# Mutating a nanobody against peptidylprolyl isomerase

Target, a peptidylprolyl isomerase from Bilateria: MGVNVEVLSPGDGQTYPKTGQTVVVHYTGTLANGKKFDSSRDRGVPFKFKIGKGEVIKGWDQGVAQMCVGERARLTCPPEVAYGPRGHPGVIPPNATLIFDVELLKVE

Starting nanobody, numbered sequentially along its chain: QVQLQESGGGLVQAGGSLRLSCAVSGITGIIIVAYWYRQAPGKQRELVAIILSDGRTIYADSAKGRFTISRDNTKNTVYLQMDNLKPEDTAVYYCNALIHLKDYWGQGTQVTVSS

The predicted pose of the binder on its target:
Amino acid sequence: MGVNVEVLSPGDGQTYPKTGQTVVVHYTGTLANGKKFDSSRDRGVPFKFKIGKGEVIKGWDQGVAQMCVGERARLTCPPEVAYGPRGHPGVIPPNATLIFDVELLKVE
Amino acid sequence: QVQLQESGGGLVQAGGSLRLSCAVSGITGIIIVAYWYRQAPGKQRELVAIILSDGRTIYADSAKGRFTISRDNTKNTVYLQMDNLKPEDTAVYYCNALIHLKDYWGQGTQVTVSS
Repeated sequence: MGVNVEVLSPGDGQTYPKTGQTVVVHYTGTLANGKKFDSSRDRGVPFKFKIGKGEVIKGWDQGVAQMCVGERARLTCPPEVAYGPRGHPGVIPPNATLIFDVELLKVE
Repeated sequence: QVQLQESGGGLVQAGGSLRLSCAVSGITGIIIVAYWYRQAPGKQRELVAIILSDGRTIYADSAKGRFTISRDNTKNTVYLQMDNLKPEDTAVYYCNALIHLKDYWGQGTQVTVSS
């Protein structure tokens, strides 16, 4: 089972990121119980990464690739596309499903 | 690109002290959580200490009372102060960090404690 992408607000319907391009997002990540573990919105600085290159968890490489510029979506990442059985002790439990509210701001 | 580089390892006599450093470079965000792990010859890698973004720390039983993890956010550096070292602390020590959504590991630094 891979990432689930639920559109929260539509984008331009035209500009989709291609593997190797830099995408610029805002995001908020929560555990299944609603606890926030990370947010670019709290820092006020968008996050950038090269899509499709393993710079982020698999769920993001797969899920953000399905978004267009301007789109806001909820990405539900089961552990197989997130941090798996290890998790990150103290922050992400083992076998955690992660929920991300992601807004694709720009493809550069 | 993000890189983690450990330093401060070496040879020390039992009862001595070492301070390990993990310098994080290439980061445009924050370190969500950082860890020290160690792996002795023939053993599985084990967690030694955790430091969270809010400064809270968590220690393995083997490290409590002797080791102190800390971080300097202005230098993006994580430290492990190791006091009262014992021969059983001999291992390669690895820095590990979650930075945004990606997990990063250093290459390790050798700590050898002689009797």

Every structure and effect described here is computed, and none comes from a binding experiment.

## Design 1: V33→A and H100→S

In the starting nanobody, V33 of CDR1 rests against target V91, and H100 of CDR3 against target F47. Shrinking both is predicted to be neutral, so the start remains the working design. A33 only grazes target V91 and binder K102 leaves target G54, while S100 still reaches target F47. That last contact apparently needs no histidine ring.

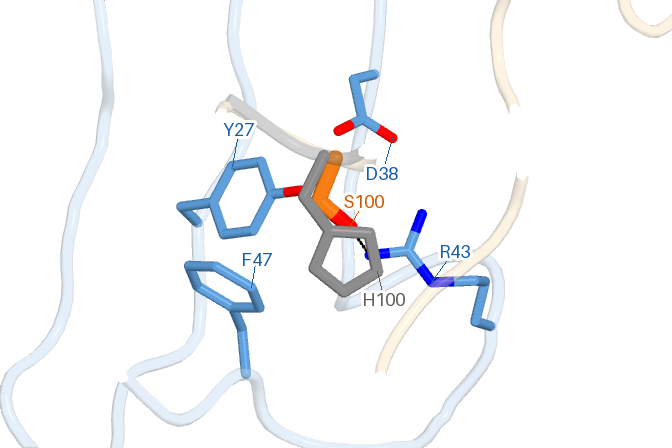
H100→S, with the old side chain in gray, the new one in orange, and target Y27, D38, R43 and F47 in blue. Only one of the repeated predictions is pictured each time, with dashes for its possible hydrogen bonds; only those that persist from model to model count as bonds in the text.

## Design 2: D103→H

D103 in CDR3 forms a salt bridge with target R86 and lies against target H88, to which it also hydrogen bonds. With histidine here, predicted binding is far weaker, and the mutation is dropped. The complex cannot be modelled reliably, but a likely cause is the loss of the negative charge facing the arginine.

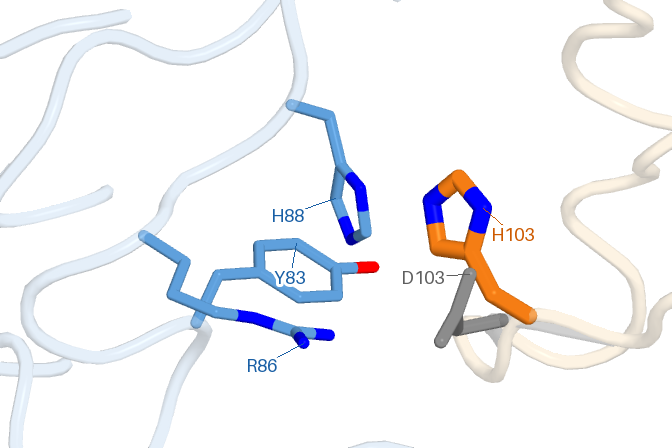
D103→H with target Y83, R86 and H88.

## Design 3: L98→R and L101→V

Both leucines belong to CDR3. L98 lies against target Y83 and H88, while L101 sits in a pocket of target V56, W60 and F100, its backbone hydrogen bonded to target Y83. The pair is predicted to bind much more weakly and is discarded. No trustworthy binding geometry emerges. Arginine may put a charge on a surface suited to leucine, or valine may be too short for the pocket.

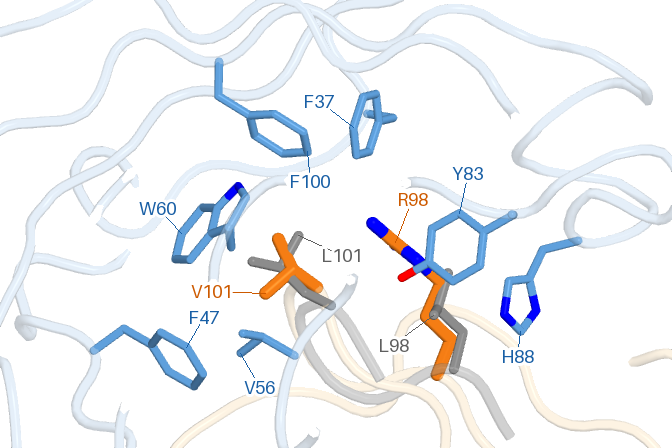
L98→R and L101→V among target residues including V56, W60, Y83, H88 and F100.

## Design 4: I30→Y

I30 in CDR1 leans on target R43. The tyrosine variant is predicted to bind more tightly and becomes the working design. Y30 has the same partner, so the gain may come from a better fit: an aromatic ring offers a broad, electron-rich face to the flat, positive end of an arginine.

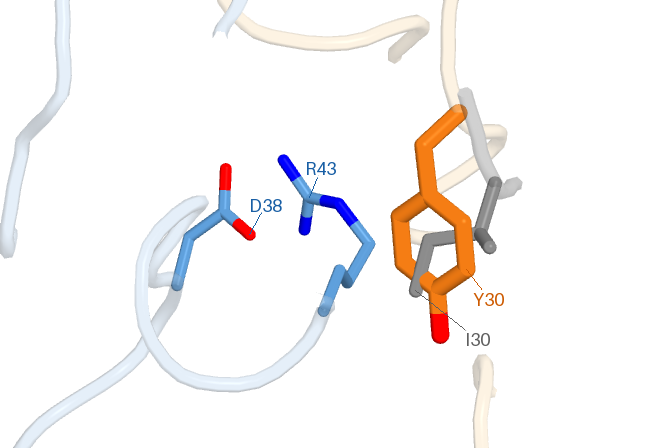
I30→Y beside target D38 and R43.

## Design 5: Y30→I and K102→R

Y30, which contacts target R43, returns to isoleucine. K102 in CDR3, which lies along target G54 and E55 and hydrogen bonds to the G54 backbone, becomes arginine. This design underperforms the working design in silico and is set aside.

R102 makes a salt bridge with target E55, bonds to the backbone of target K48 and E55, and reaches target F47 and V56. However, I30 hardly meets target R43, and binder L101 loses target V56. Giving up the tyrosine could explain the result, which leaves the arginine's own effect unclear.

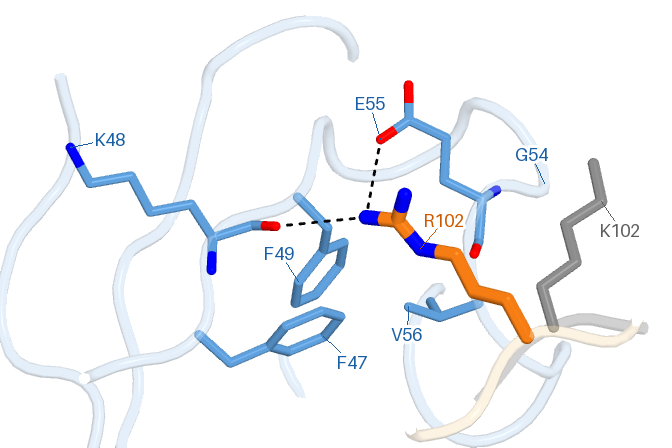
K102→R with target F47, K48, G54, E55 and V56.

## Design 6: Y30→E and N96→S

Y30 sits against target R43, and N96 in CDR3 hydrogen bonds to target R86. Replacing them is predicted to be deleterious, so both stay. Despite its complementary charge, E30 only brushes target R43, and S96 has no lasting partner. Binder Y37 also loses its bond to target R86 and K102 leaves target G54, although binder I32 and L52 gain contact with target V91 and G90, respectively. Losing the ring and loosening the hold on target R86 may both contribute.

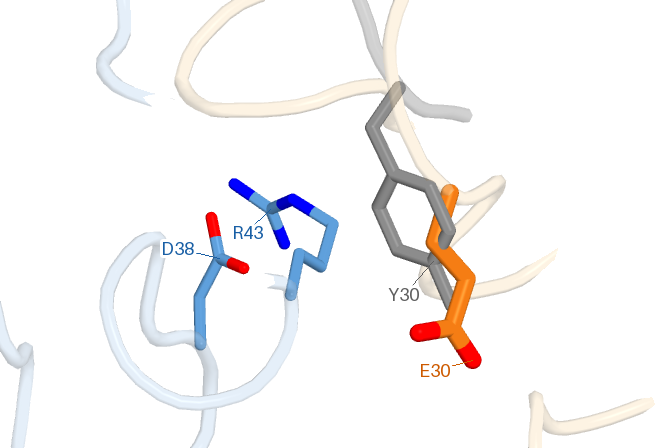
Y30→E near target D38 and R43.

## Design 7: I32→T and D103→N

I32 in CDR1 touches target D38, while D103 pairs with target R86 and H88. Predicted binding is much weaker, and neither mutation is kept. T32 makes only faint contact with target F37 and D38. N103 stays against target H88 without the salt bridge or hydrogen bond. Binder Y37 and N96 also let go of target R86, and L101 of target V56.

Asparagine is close to aspartate in shape, which suggests that the charge organizes this polar cluster, though I32→T may share the blame.

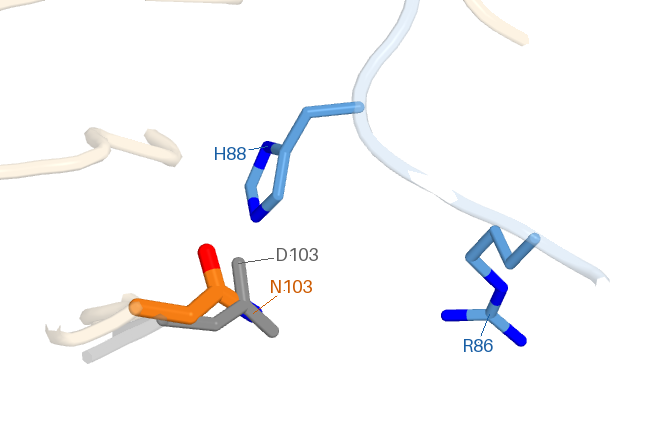
D103→N with target R86 and H88.

## Design 8: L101→Y and Y104→K

L101 occupies the pocket of target V56, W60 and F100, and Y104, later in CDR3, skims target E55. The double mutant is predicted to bind worse and is not adopted. Y101 hydrogen bonds to target Y27 and D38 and adds contact with target F37, but no longer meets target V56. K104 finds no stable partner. The new bonds may not repay the cost of burying a hydroxyl, or the loss may come from position 104.

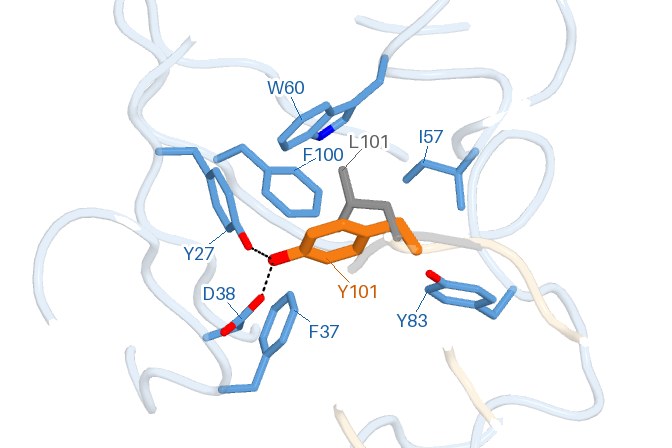
L101→Y among target Y27, F37, D38, W60 and F100.

## Design 9: Y30→S and L101→D

These mutations replace the ring beside target R43 and the leucine among target V56, W60 and F100. They are predicted to be strongly deleterious, leaving the working design unchanged. The binder's placement is too uncertain to read contacts from. Burying a carboxylate among nonpolar residues is generally costly, and serine probably forfeits the benefit of Y30 as well.

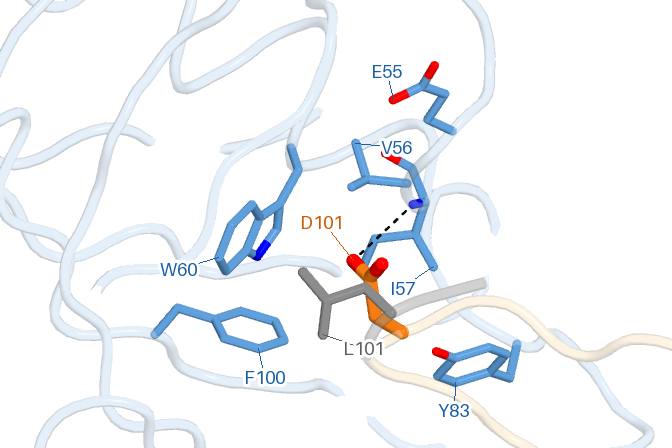
L101→D with target V56, I57, W60, Y83 and F100.

## Design 10: Y35→F and N96→G

Y35 in CDR1 lies against target H88 and P89, hydrogen bonding to the histidine and to the proline's backbone. N96 bonds to target R86. The variant is predicted to bind far worse and is rejected. It yields no dependable model of the complex. Both mutations remove hydrogen bonding groups and glycine may also loosen the base of CDR3, but their effects cannot be separated.

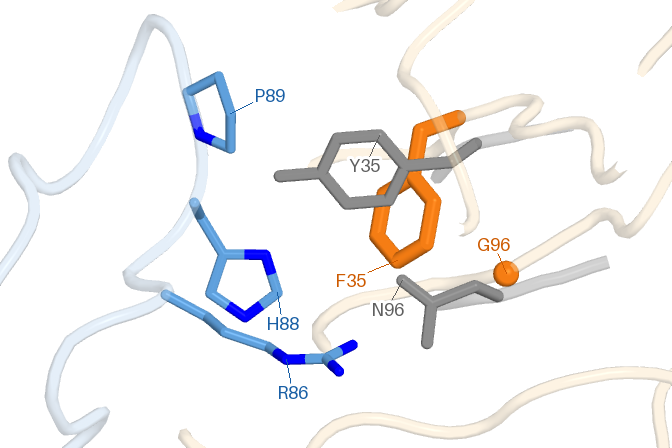
Y35→F and N96→G beside target R86, H88 and P89.

## Design 11: H100→S and L101→I

In the working design, H100 touches target F47 and hydrogen bonds to target Y27 and R43, while L101 meets target V56, W60 and F100. Predicted binding is stronger, and both mutations join Y30 in the working design.

S100 retains target Y27 and F47. I101 keeps the leucine's contacts, including the backbone bond to target Y83, and adds target Y27 and I57. Its branching may suit the pocket better. H100→S was part of a neutral pair in design 1, which points toward isoleucine, but neither mutation is tested alone.

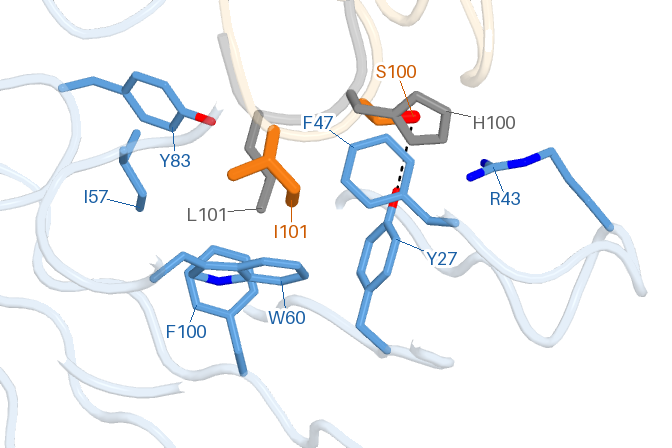
H100→S and L101→I with target Y27, R43, F47, I57 and W60.

## Design 12: N96→Q and Y104→E

N96 hydrogen bonds to target R86, and Y104 has only glancing contact with target E55. The pair is predicted to bind more weakly and is left behind. Q96 loses that bond and just brushes target H88, while E104 holds on to nothing. Binder D103 gains a hydrogen bond to target H88 but loses its salt bridge with target R86. The longer amide may disturb the cluster, and E104 may be repelled by target E55.

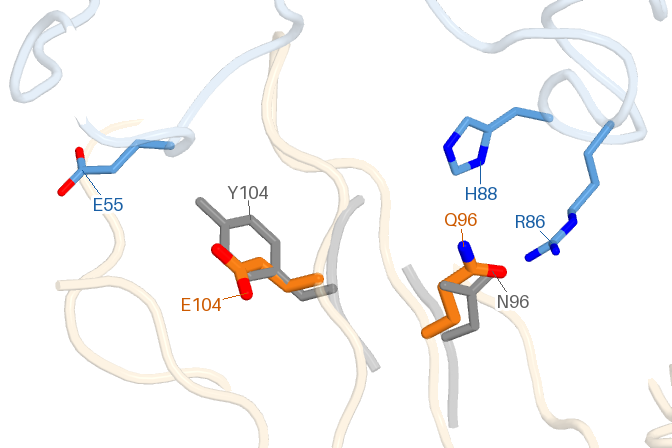
N96→Q and Y104→E with target E55, R86 and H88.

## Design 13: V33→Y

V33 is a small hydrophobic contact for target V91. With tyrosine, the design underperforms by a wide margin in silico, so valine stays. Y33 still touches target V91 and adds a hydrogen bond to the backbone of target F37, but binder N96 loses its bond to target R86. The bulky ring plausibly shifts the binder enough to strain that part of the interface.

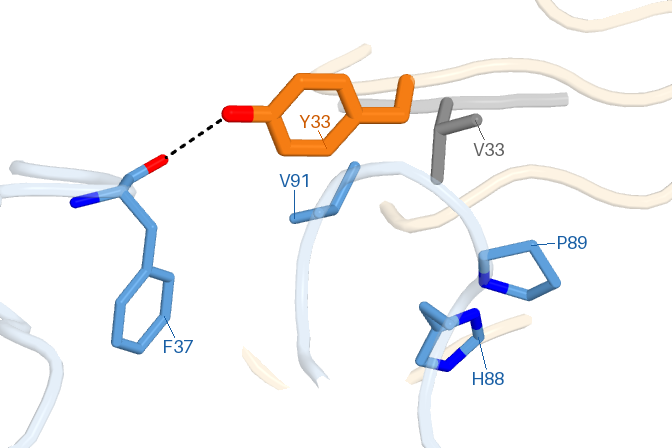
V33→Y among target F37, H88, P89 and V91.

## Design 14: T28→K

T28 in CDR1 scarcely reaches target F47 and K48. Lysine is predicted to be beneficial and is carried into the working design. K28 forms a salt bridge with target E55. Binder I101 also picks up target F47, while K102 gives up its hydrogen bond to the target G54 backbone. The long, positive side chain probably helps by turning a nearly idle position into a charge pair.

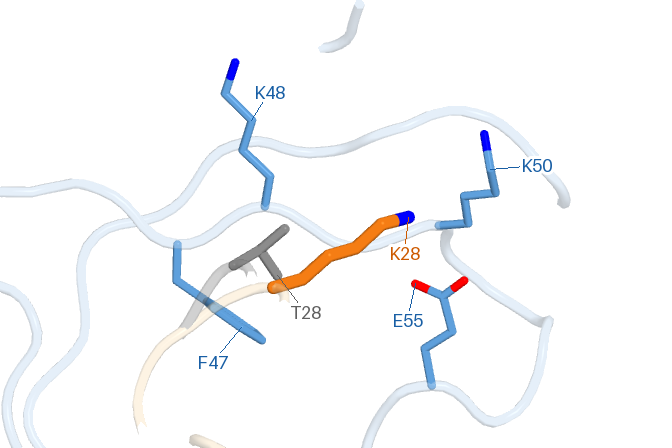
T28→K with target F47, K48, K50 and E55.

## Design 15: K102→Y

K102 now rests along target G54 and E55. The tyrosine variant is predicted to bind worse, and lysine is retained. Y102 contacts target E55 and V56, so it still reaches the surface. The likely cost is the removal of a positive charge beside the glutamate.

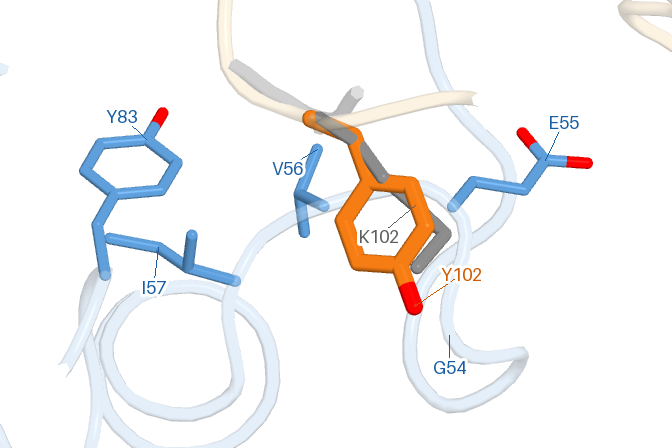
K102→Y near target G54, E55, V56, I57 and Y83.

## Design 16: I32→L and K102→Y

The same replacement of K102, beside target G54 and E55, is combined with a change to I32, which touches target D38. Predicted binding is far weaker than for the working design, which stands. L32 keeps target D38, and Y102 again meets target E55 and V56. Binder I101 loses target F47 but gains a backbone hydrogen bond with target I57, and binder Y35 and D103 gain bonds to target H88. These contacts do not explain so large a drop.

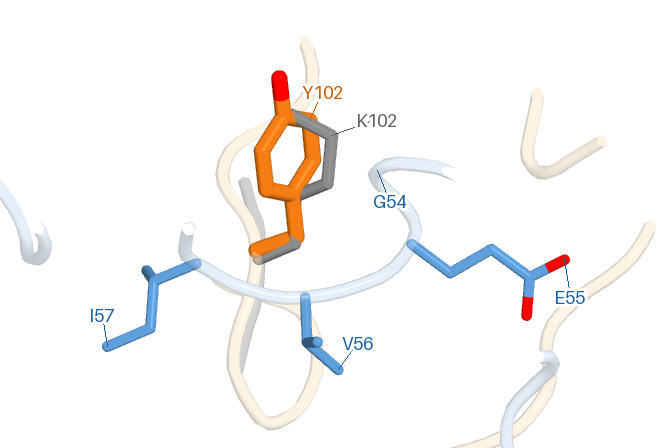
K102→Y with target G54, E55, V56 and I57.

## Design 17: I50→T and Y104→F

I50 in CDR2 sits against target P89, and Y104 is marginally in touch with target E55. The combination is predicted to be neutral and is not taken forward. T50 largely withdraws from the proline, and F104 has no persistent contact. Binder L47 now meets target P89, which may compensate, and K102 regains its bond to the target G54 backbone.

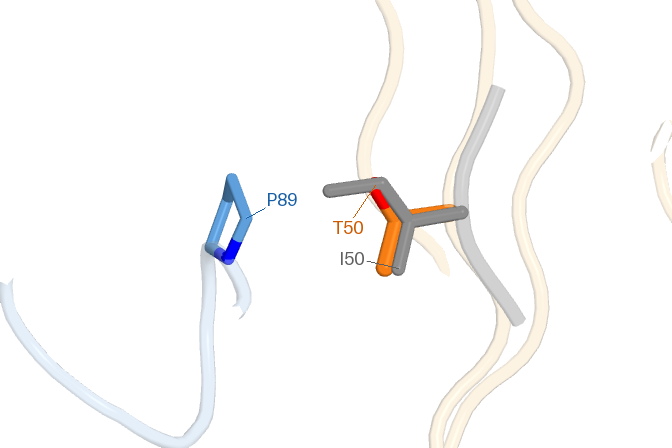
I50→T beside target P89.

## Design 18: I32→L

Here I32, the neighbor of target D38, is mutated alone. Predicted binding is about the same, and the working design keeps isoleucine. L32 makes the same contact, so either isomer seems to fit. Since I32→L is neutral here yet deepens the loss from K102→Y in design 16, their effects appear not to be additive.

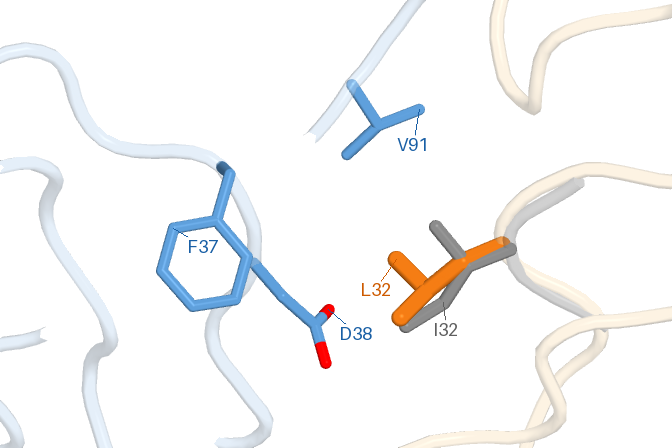
I32→L with target F37, D38 and V91.

## The final design: T28→K, I30→Y, H100→S and L101→I

Design 14 is the best overall. It is predicted to bind much more tightly than the start, and its interface is modelled with confidence.

Final sequence: QVQLQESGGGLVQAGGSLRLSCAVSGIKGYIIVAYWYRQAPGKQRELVAIILSDGRTIYADSAKGRFTISRDNTKNTVYLQMDNLKPEDTAVYYCNALISIKDYWGQGTQVTVSS

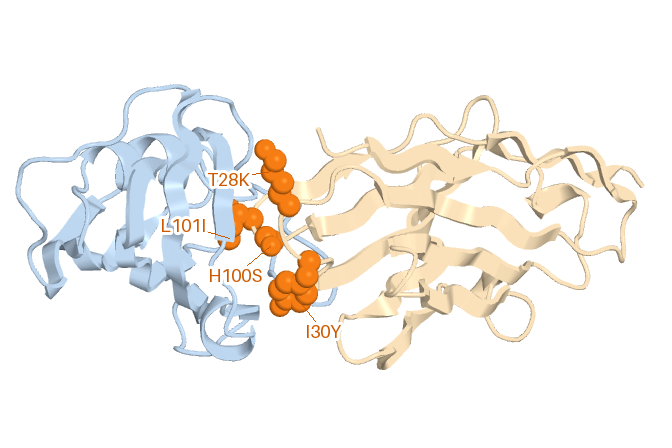
The final complex, with the target in pale blue, the binder in pale orange and the side chains that differ from the start as orange spheres.

## What this target wants from a binder

The predictions favor an aliphatic side chain at binder position 101, in the pocket lined by target Y27, F47, V56, I57 and W60. Isoleucine, together with S100, does best. Designs with valine, tyrosine or aspartate there all fare worse, though each carries a second mutation.

Around target R86, H88 and P89, they favor leaving the binder's polar network intact. D103 supplies the negative charge, Y37 and N96 hydrogen bond to the arginine, and Y35 and L98 cover the neighboring surface. Every design that alters D103 or N96 has weaker predicted binding.

Elsewhere, the preferred binder residues are tyrosine at 30 against target R43, lysines at 28 and 102 near target E55, and a small side chain at 33. Positions 32, 50 and 104 tolerate some changes without gain.

The predictions argue against bulk at 33, charge in the pocket, and any mutation that buys new contacts at the expense of the bonds to target R86.